Q: The target is a C-X-C motif chemokine, one of the small secreted proteins that guide migrating cells. Target sequence: GPVAAVVRELRCVCLSTTPGVHPKMVTNLQVIAAGPQCSKVEVVASLKNGKEVCLDPEAPLIKKIVQKILDGYLPL
The binder is a nanobody, numbered sequentially along its chain. Starting sequence: QVQLQESGGGLVQAGGSLRLSCAASGTIFSDYSYGWYRQAPGKQREWVAGIDIVGGTVYADFVKGRFTISRDNAKNTVFLQMNSLKPEDTAVYYCNRDAYIPWLDDTPWGKGTQVTVSS
Where does it sit?

A: It is modelled against the target's loop from Pro19 to His22, the adjoining Pro23, Lys24 and Met25, and the helix running from Pro60 to Lys68. This surface mixes greasy side chains with lysines. The binder's CDR3 does most of the work: Asp98 hydrogen-bonds to His22, Tyr100 fills a greasy pocket, and Ile101, Trp103 and Leu104 cover the helix and Leu74. CDR1 and CDR2 lie on the prolines, Leu61, His22 and Met25. Nothing here was measured in a laboratory; structures and binding effects alike are computational predictions.

Q: Step 1 is Tyr100→Leu, in the middle of CDR3. What does it do?

A: It is predicted to bind worse, so the parent sequence stays. The binder's Tyr100 packs on the target's Pro23, Val26, Leu55, Leu61, Ile62 and Ile65, and its side chain hydrogen-bonds to the backbone of Val21. Leu100 keeps Pro23, Val26, Ile62 and Ile65 but loses the other two packing contacts and the hydrogen bond. Leucine has no hydroxyl, which probably accounts for part of the loss.

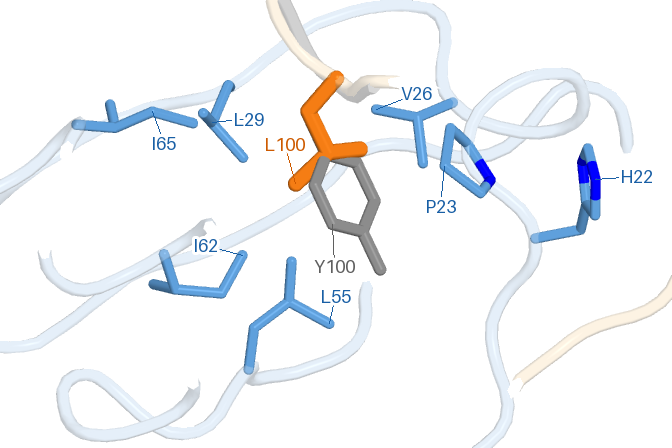
Tyr100→Leu, with the old side chain in gray, the new one in orange and target residues, including Pro23, Val26, Leu55 and Ile65, in blue. Dashes in these pictures mark polar contacts in a single prediction; a bond that most other predictions lack is treated as absent in the text.

Q: Step 2 moves to CDR1 with Ser33→Phe. How does that fare?

A: Computed binding goes down, and the parent sequence is unchanged. Ser33 is a small residue resting on the target's Pro23. The model offers no reliable pose for Phe33, so its contacts are unknown; phenylalanine's bulk may simply be too much for this spot.

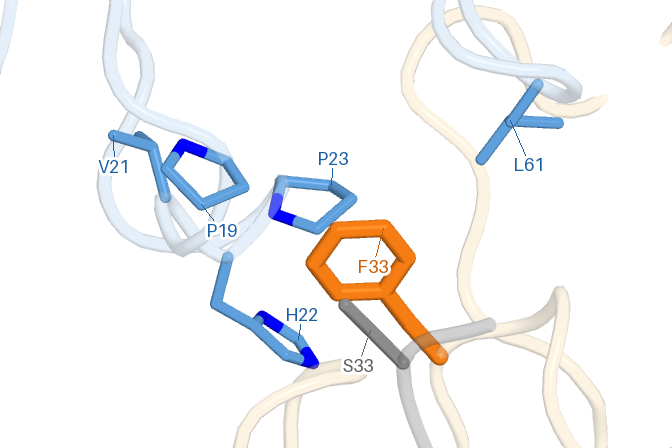
Ser33→Phe, near the target's Pro19, His22, Pro23 and Leu61.

Q: Step 3 combines Ile53→Pro and Val54→Gly in CDR2 with Ile101→Phe in CDR3. What is the outcome?

A: The triple mutant is predicted to bind far worse and is dropped. In the parent sequence, Ile53 and Val54 pack on the target's Pro19, and Ile101 packs on Ile65. The mutant's pose is too uncertain to show which contacts survive. Glycine does remove valine's greasy side chain, but the three mutations cannot be told apart.

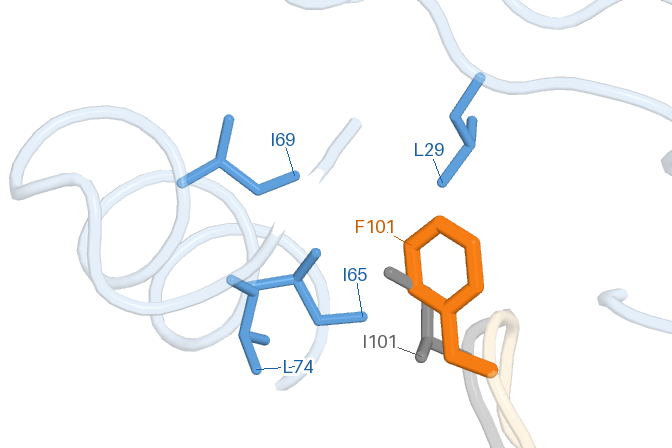
Ile101→Phe, near the target's Leu29, Ile65, Ile69 and Leu74.

Q: Step 4 takes Gly50→Ser and Ile51→Ser in CDR2 together with Asp98→Arg in CDR3. Better or worse?

A: Far worse, by prediction, and the parent sequence stands. Gly50 and Ile51 only graze the target's His22, whereas Asp98 hydrogen-bonds to it and also packs on Pro23. Arginine reverses the charge at position 98, a plausible source of trouble, but no dependable pose exists and the blame cannot be assigned.

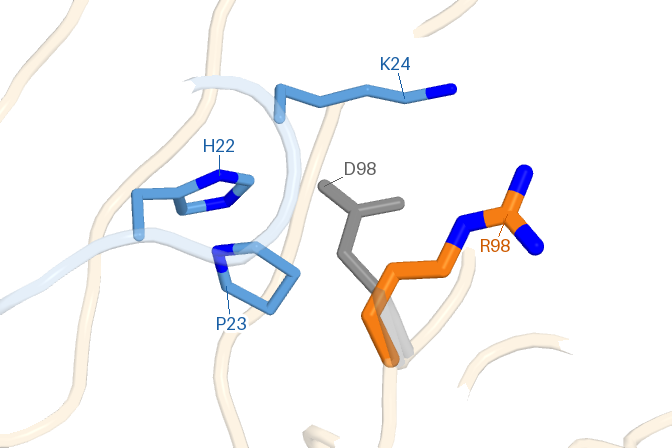
Asp98→Arg laid onto the earlier design's pose, near the target's His22, Pro23 and Lys24.

Q: Step 5 stays in CDR2: Ile51→Met, Ile53→Leu and Val58→Thr. What follows?

A: Computed binding goes down sharply, so none of the three is kept. Val58 packs on the target's His22 and Met25, Ile53 on Pro19, and Ile51 skims His22. Threonine is more polar than valine, which may suit Met25 less well. That is only a suggestion, since the new contacts are not resolved and the mutations arrive together.

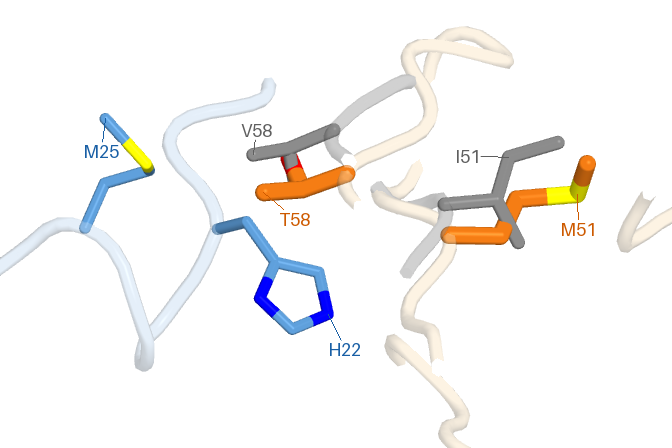
Val58→Thr and Ile51→Met, near the target's His22 and Met25.

Q: Step 6 returns to CDR1 with Ser33→Asp alone. Does the target accept it?

A: It is predicted to bind far worse, and the parent sequence keeps Ser33. The serine sits against the target's Pro23, a nonpolar neighbor. Aspartate is larger and charged, and proline offers that charge no partner, a likely reason for the drop, though the model settles on no clear pose.

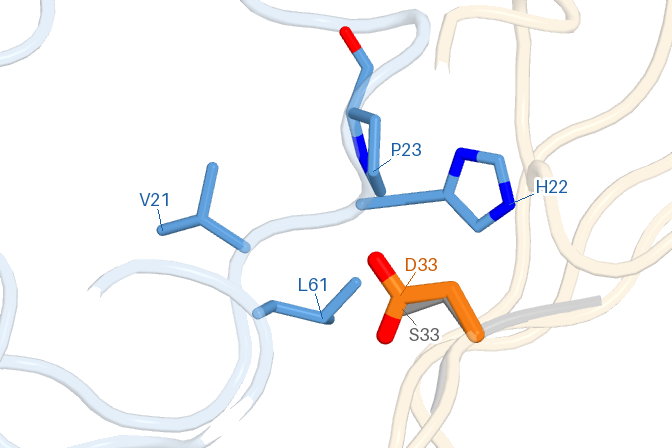
Ser33→Asp laid onto the earlier design's pose, near the target's Val21, His22, Pro23 and Leu61.

Q: Step 7 joins Ser33→Asn in CDR1 to Ala99→Ile and Tyr100→Leu in CDR3. Where does that land?

A: Well below the parent sequence in computed binding, so it goes no further. Ser33 touches the target's Pro23, Ala99 lightly meets Pro23 and Leu61, and Tyr100 holds the greasy pocket and Val21's backbone. Tyr100→Leu is already predicted to be harmful alone, so it probably contributes. The shares of the other two stay unknown, as does the mutant's pose.

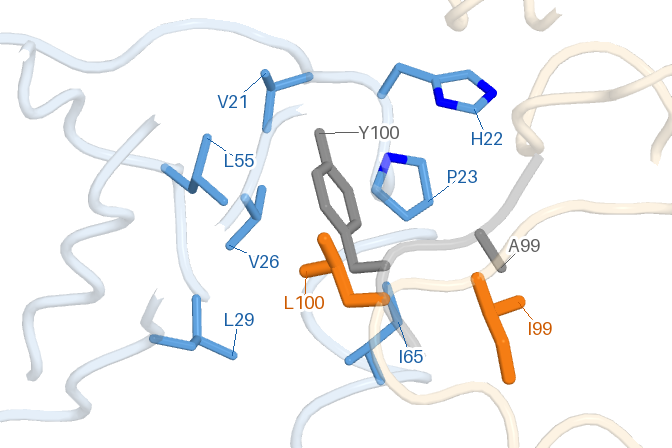
Tyr100→Leu and Ala99→Ile, near the target's Val21, Pro23, Val26, Leu55 and Ile65.

Q: Step 8 is Gly50→Pro and Ile51→Leu in CDR2, plus Leu104→Ser late in CDR3. What is predicted?

A: Far worse binding, leaving the parent sequence as it was. Leu104 packs on the target's Ile65, Lys68 and Leu74, while Gly50 and Ile51 make only light contact with His22. Serine is small and polar, so it likely gives up much of Leu104's greasy packing. The CDR2 mutations could matter too, and no trusted pose separates them.

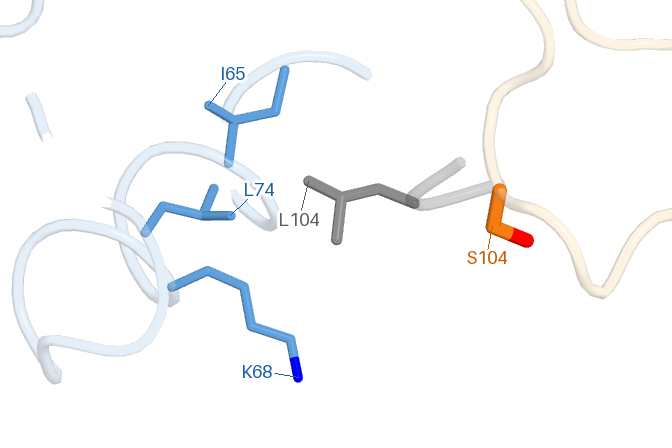
Leu104→Ser laid onto the earlier design's pose, near the target's Ile65, Lys68 and Leu74.

Q: Step 9 tries Tyr100→Trp, keeping an aromatic ring in the pocket. Is the ring enough?

A: It is not: the mutant is predicted to bind far worse, and Tyr100 remains. Tryptophan is aromatic but bulkier, and it lacks tyrosine's hydroxyl, the group that lets Tyr100 bond to the target's Val21 backbone. As with leucine, losing that hydroxyl is a reasonable explanation, although Trp100's own contacts are unresolved.

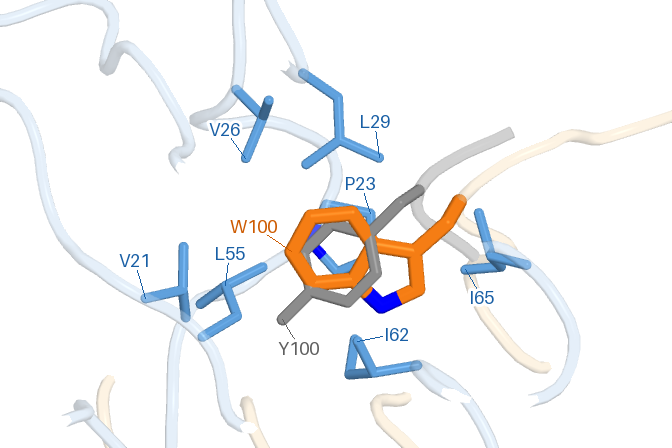
Tyr100→Trp, near the target's Val21, Pro23, Val26, Leu55 and Ile65.

Q: Step 10 combines Ile51→Val in CDR2 with Ala99→Gln and Leu104→Ile in CDR3. How does the set do?

A: This set is predicted to bind better, and all three mutations enter the parent sequence. Val51 and Gln99 touch the target as lightly as their predecessors did. Ile104 still packs on Ile65 and Lys68, gaining Lys64 but giving up Leu74, and Trp103 also loses Leu74 in this model. The contacts are traded rather than plainly improved, so they don't explain the gain or say which mutation earns it.

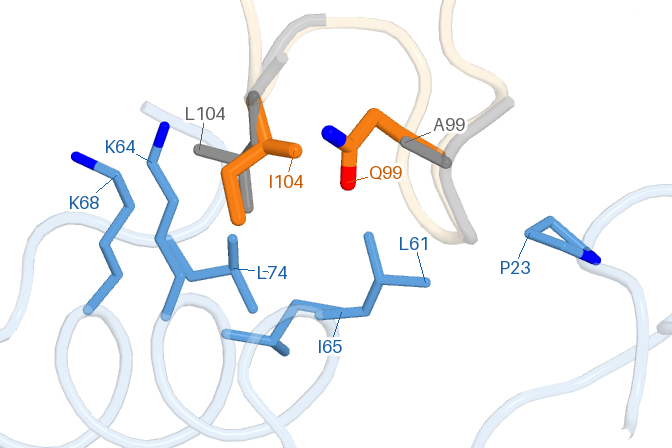
Leu104→Ile and Ala99→Gln, near the target's Pro23, Leu61, Lys64, Ile65 and Lys68.

Q: Step 11 revisits the new glutamine with Gln99→Phe. What happens?

A: Computed binding falls a long way, and the parent sequence retains Gln99. That glutamine only brushes the target's Pro23 and Leu61. Phenylalanine might have been expected to enjoy such greasy neighbors, but its size may not fit; without a credible pose, this stays a guess.

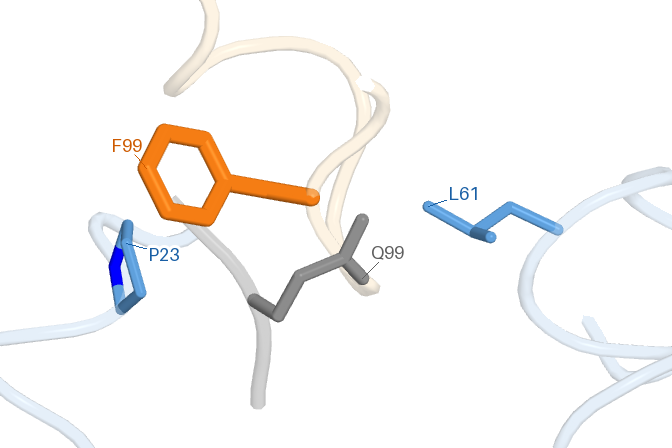
Gln99→Phe, near the target's Pro23 and Leu61.

Q: Step 12 is Asp98→Ser, a smaller polar residue in CDR3. Can it stand in?

A: Apparently not, since it is predicted to bind far worse and is left out. In the current parent sequence, Asp98 hydrogen-bonds to the target's His22 and packs on His22, Pro23 and Lys24. Serine is polar but uncharged, so the lost negative charge beside Lys24 may be what hurts. The mutant's actual contacts are unclear.

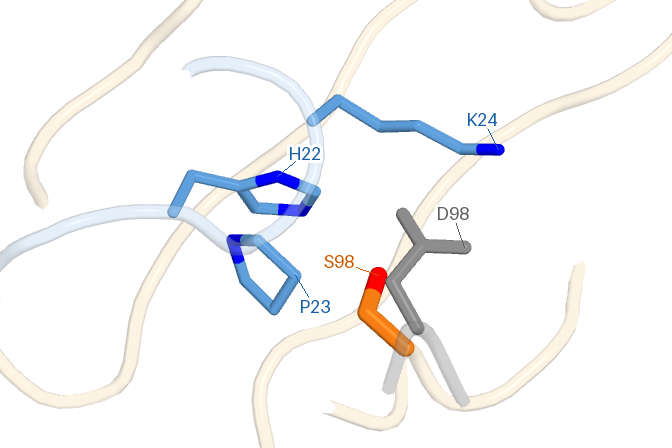
Asp98→Ser laid onto the earlier design's pose, near the target's His22, Pro23 and Lys24.

Q: Step 13 puts Gly50→Asn in CDR2 alongside Tyr100→Leu and Ile101→Val in CDR3. And the result?

A: The combination is predicted to bind far worse, so the parent sequence holds. Gly50 grazes the target's His22, Tyr100 anchors the pocket, and Ile101 packs on Ile65. Leu100 again lacks the hydroxyl and is a likely contributor, but the effects of Asn50 and Val101 can't be isolated, and the pose is unreliable.

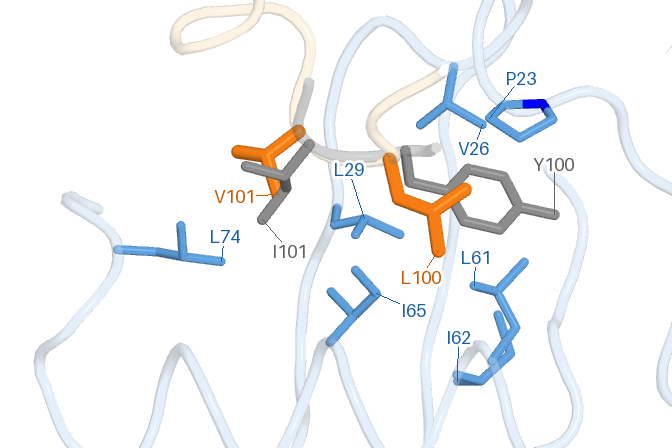
Tyr100→Leu and Ile101→Val, near the target's Pro23, Val26, Leu61, Ile62 and Ile65.

Q: Step 14 brings Ser33→Asp in CDR1, Asp52→Asn in CDR2 and Asp98→Val in CDR3. What does the model say?

A: Much weaker computed binding, and no change to the parent sequence. Ser33 packs on the target's Pro23, Asp52 on Gly20 and His22, and Asp98 on His22, Pro23 and Lys24 as well as bonding to His22. Valine cannot make a side-chain hydrogen bond, and Ser33→Asp is already predicted to be damaging alone. Asn52's part remains open.

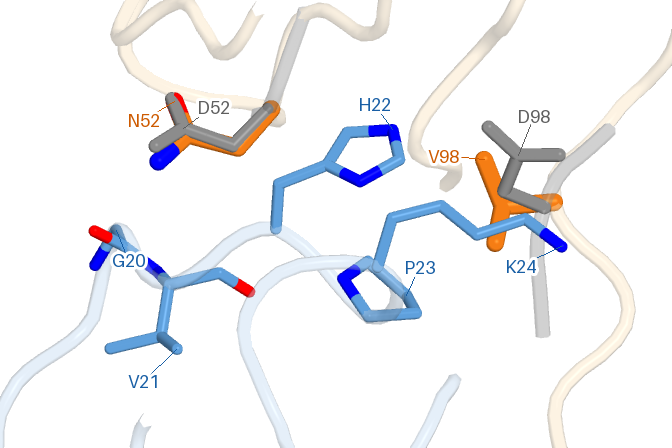
Asp98→Val and Asp52→Asn laid onto the earlier design's pose, near the target's Gly20, His22, Pro23 and Lys24.

Q: Step 15 is a single CDR2 mutation, Val54→Pro. How does it compare?

A: It is predicted to bind far worse, so Val54 stays. The valine packs on the target's Pro19; Pro54 packs on Gly20 instead. Other binder residues gain contacts: Tyr32 hydrogen-bonds to Lys64, Trp47 reaches Met25 and Ile53 reaches Leu61. Those gains don't account for the fall, though proline's rigidity may disturb the loop.

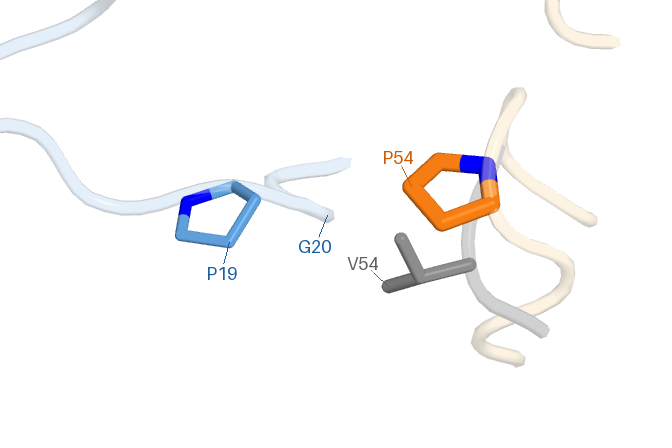
Val54→Pro, near the target's Pro19 and Gly20.

Q: Step 16 is Tyr32→Asp in CDR1. Which way does this go?

A: Computed binding goes up, and Asp32 joins the parent sequence. Tyr32 packs on the target's Leu61, whereas Asp32 barely reaches it. The binder's Arg97 also now lies close to Lys64, a like-charge pairing that should not help. A negative charge may suit this lysine-bearing surface in general, but the listed contacts show no direct partner for Asp32 and leave the gain unexplained.

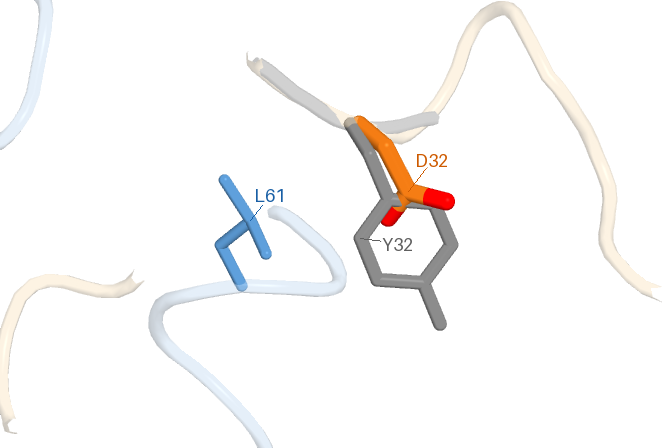
Tyr32→Asp, near the target's Leu61.

Q: Step 17 groups Gly50→Thr in CDR2 with Asp98→Tyr and Trp103→Leu in CDR3. What comes of it?

A: A large predicted loss, and the parent sequence is untouched. The binder settles in a different pose. Tyr98 now packs on the target's Thr18, Val21, Leu47 and Val53 and bonds to Gly20's backbone, Thr50 packs on Gly20, and Leu103 moves from Leu74 to Leu15. Asp98's bond to His22 is gone, which may matter, but the shift can't be pinned on one mutation.

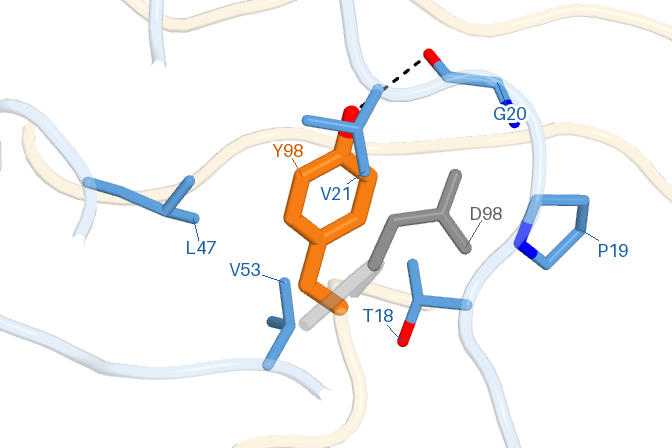
Asp98→Tyr, with the old binder laid onto the new pose, near the target's Thr18, Gly20, Val21, Leu47 and Val53.

Q: Step 18 makes Asp32→Glu in CDR1, Ile53→Met in CDR2 and Trp103→Tyr in CDR3. Are these close swaps tolerated?

A: Together they are predicted to bind far worse, so all three are discarded. Glu32 has no lasting contact with the target, Met53 still skims Pro19, and Tyr103 still packs on Leu74, where Ile104 now joins it. So little changes that the contacts don't explain the size of the drop.

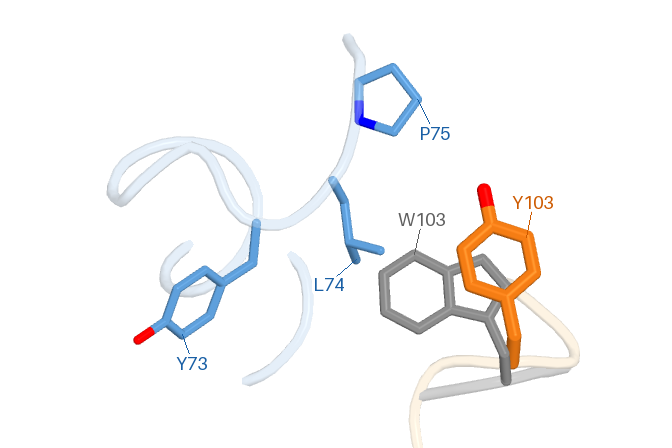
Trp103→Tyr, near the target's Tyr73, Leu74 and Pro75.

Q: Step 19 is Asp98→Met. Does a greasy side chain work there?

A: No; it is predicted to bind far worse, and Asp98 remains. Methionine has neither the negative charge nor the hydrogen-bonding ability that aspartate brings to the target's His22 and Lys24, a sensible reason for the loss even though Met98's pose is unresolved.

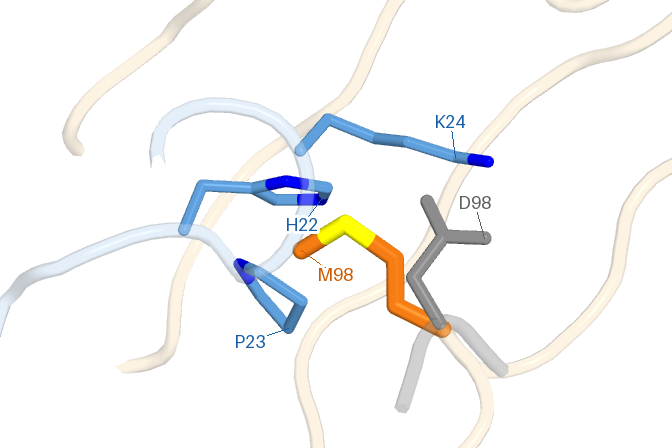
Asp98→Met laid onto the earlier design's pose, near the target's His22, Pro23 and Lys24.

Q: Which sequence is best overall, then?

A: The parent sequence after Tyr32→Asp, which also carries Ile51→Val, Ala99→Gln and Leu104→Ile. It is predicted to bind far better than the start, with moderate confidence in its modelled interface. Best sequence: QVQLQESGGGLVQAGGSLRLSCAASGTIFSDDSYGWYRQAPGKQREWVAGVDIVGGTVYADFVKGRFTISRDNAKNTVFLQMNSLKPEDTAVYYCNRDQYIPWIDDTPWGKGTQVTVSS

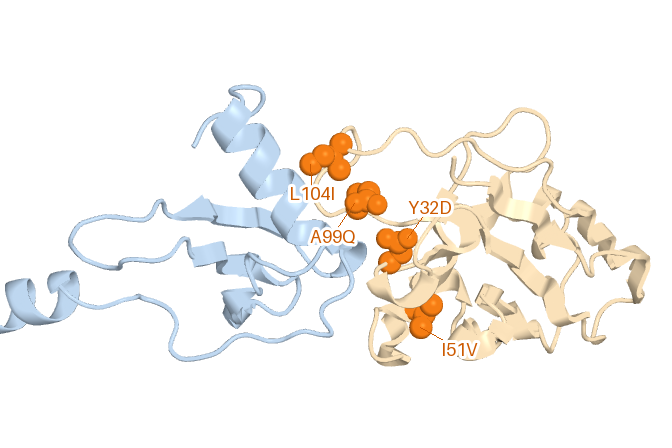
The whole final complex, with the target in pale blue, the binder in pale orange and the side chains that differ from the start as orange spheres.

Q: What does this target want from a binder?

A: The predictions favor a CDR3 with two firm anchors. Position 100 wants tyrosine, which pairs greasy packing with a hydrogen bond to Val21's backbone; leucine and tryptophan both lose out. Position 98 wants aspartate beside His22 and Lys24: serine and methionine fail alone, and arginine, valine and tyrosine fail in company. Position 33 wants to stay small against Pro23, since phenylalanine and aspartate are each predicted to hurt.

Elsewhere the advice is softer. Valine at 54 is favored over rigid proline. A greasy residue at 104 suits the helix, with isoleucine part of a successful set and serine part of a failed one. Glutamine at 99 is favored over phenylalanine, and aspartate at 32 over tyrosine, for reasons the contacts don't reveal. Every change tried at Gly50, Ile53, Ile101 and Trp103 sits in a losing combination, so keeping those residues is the cautious choice, not a proven need. What to avoid most clearly is stripping the hydroxyl from position 100, the negative charge from 98, or the small side chain from 33.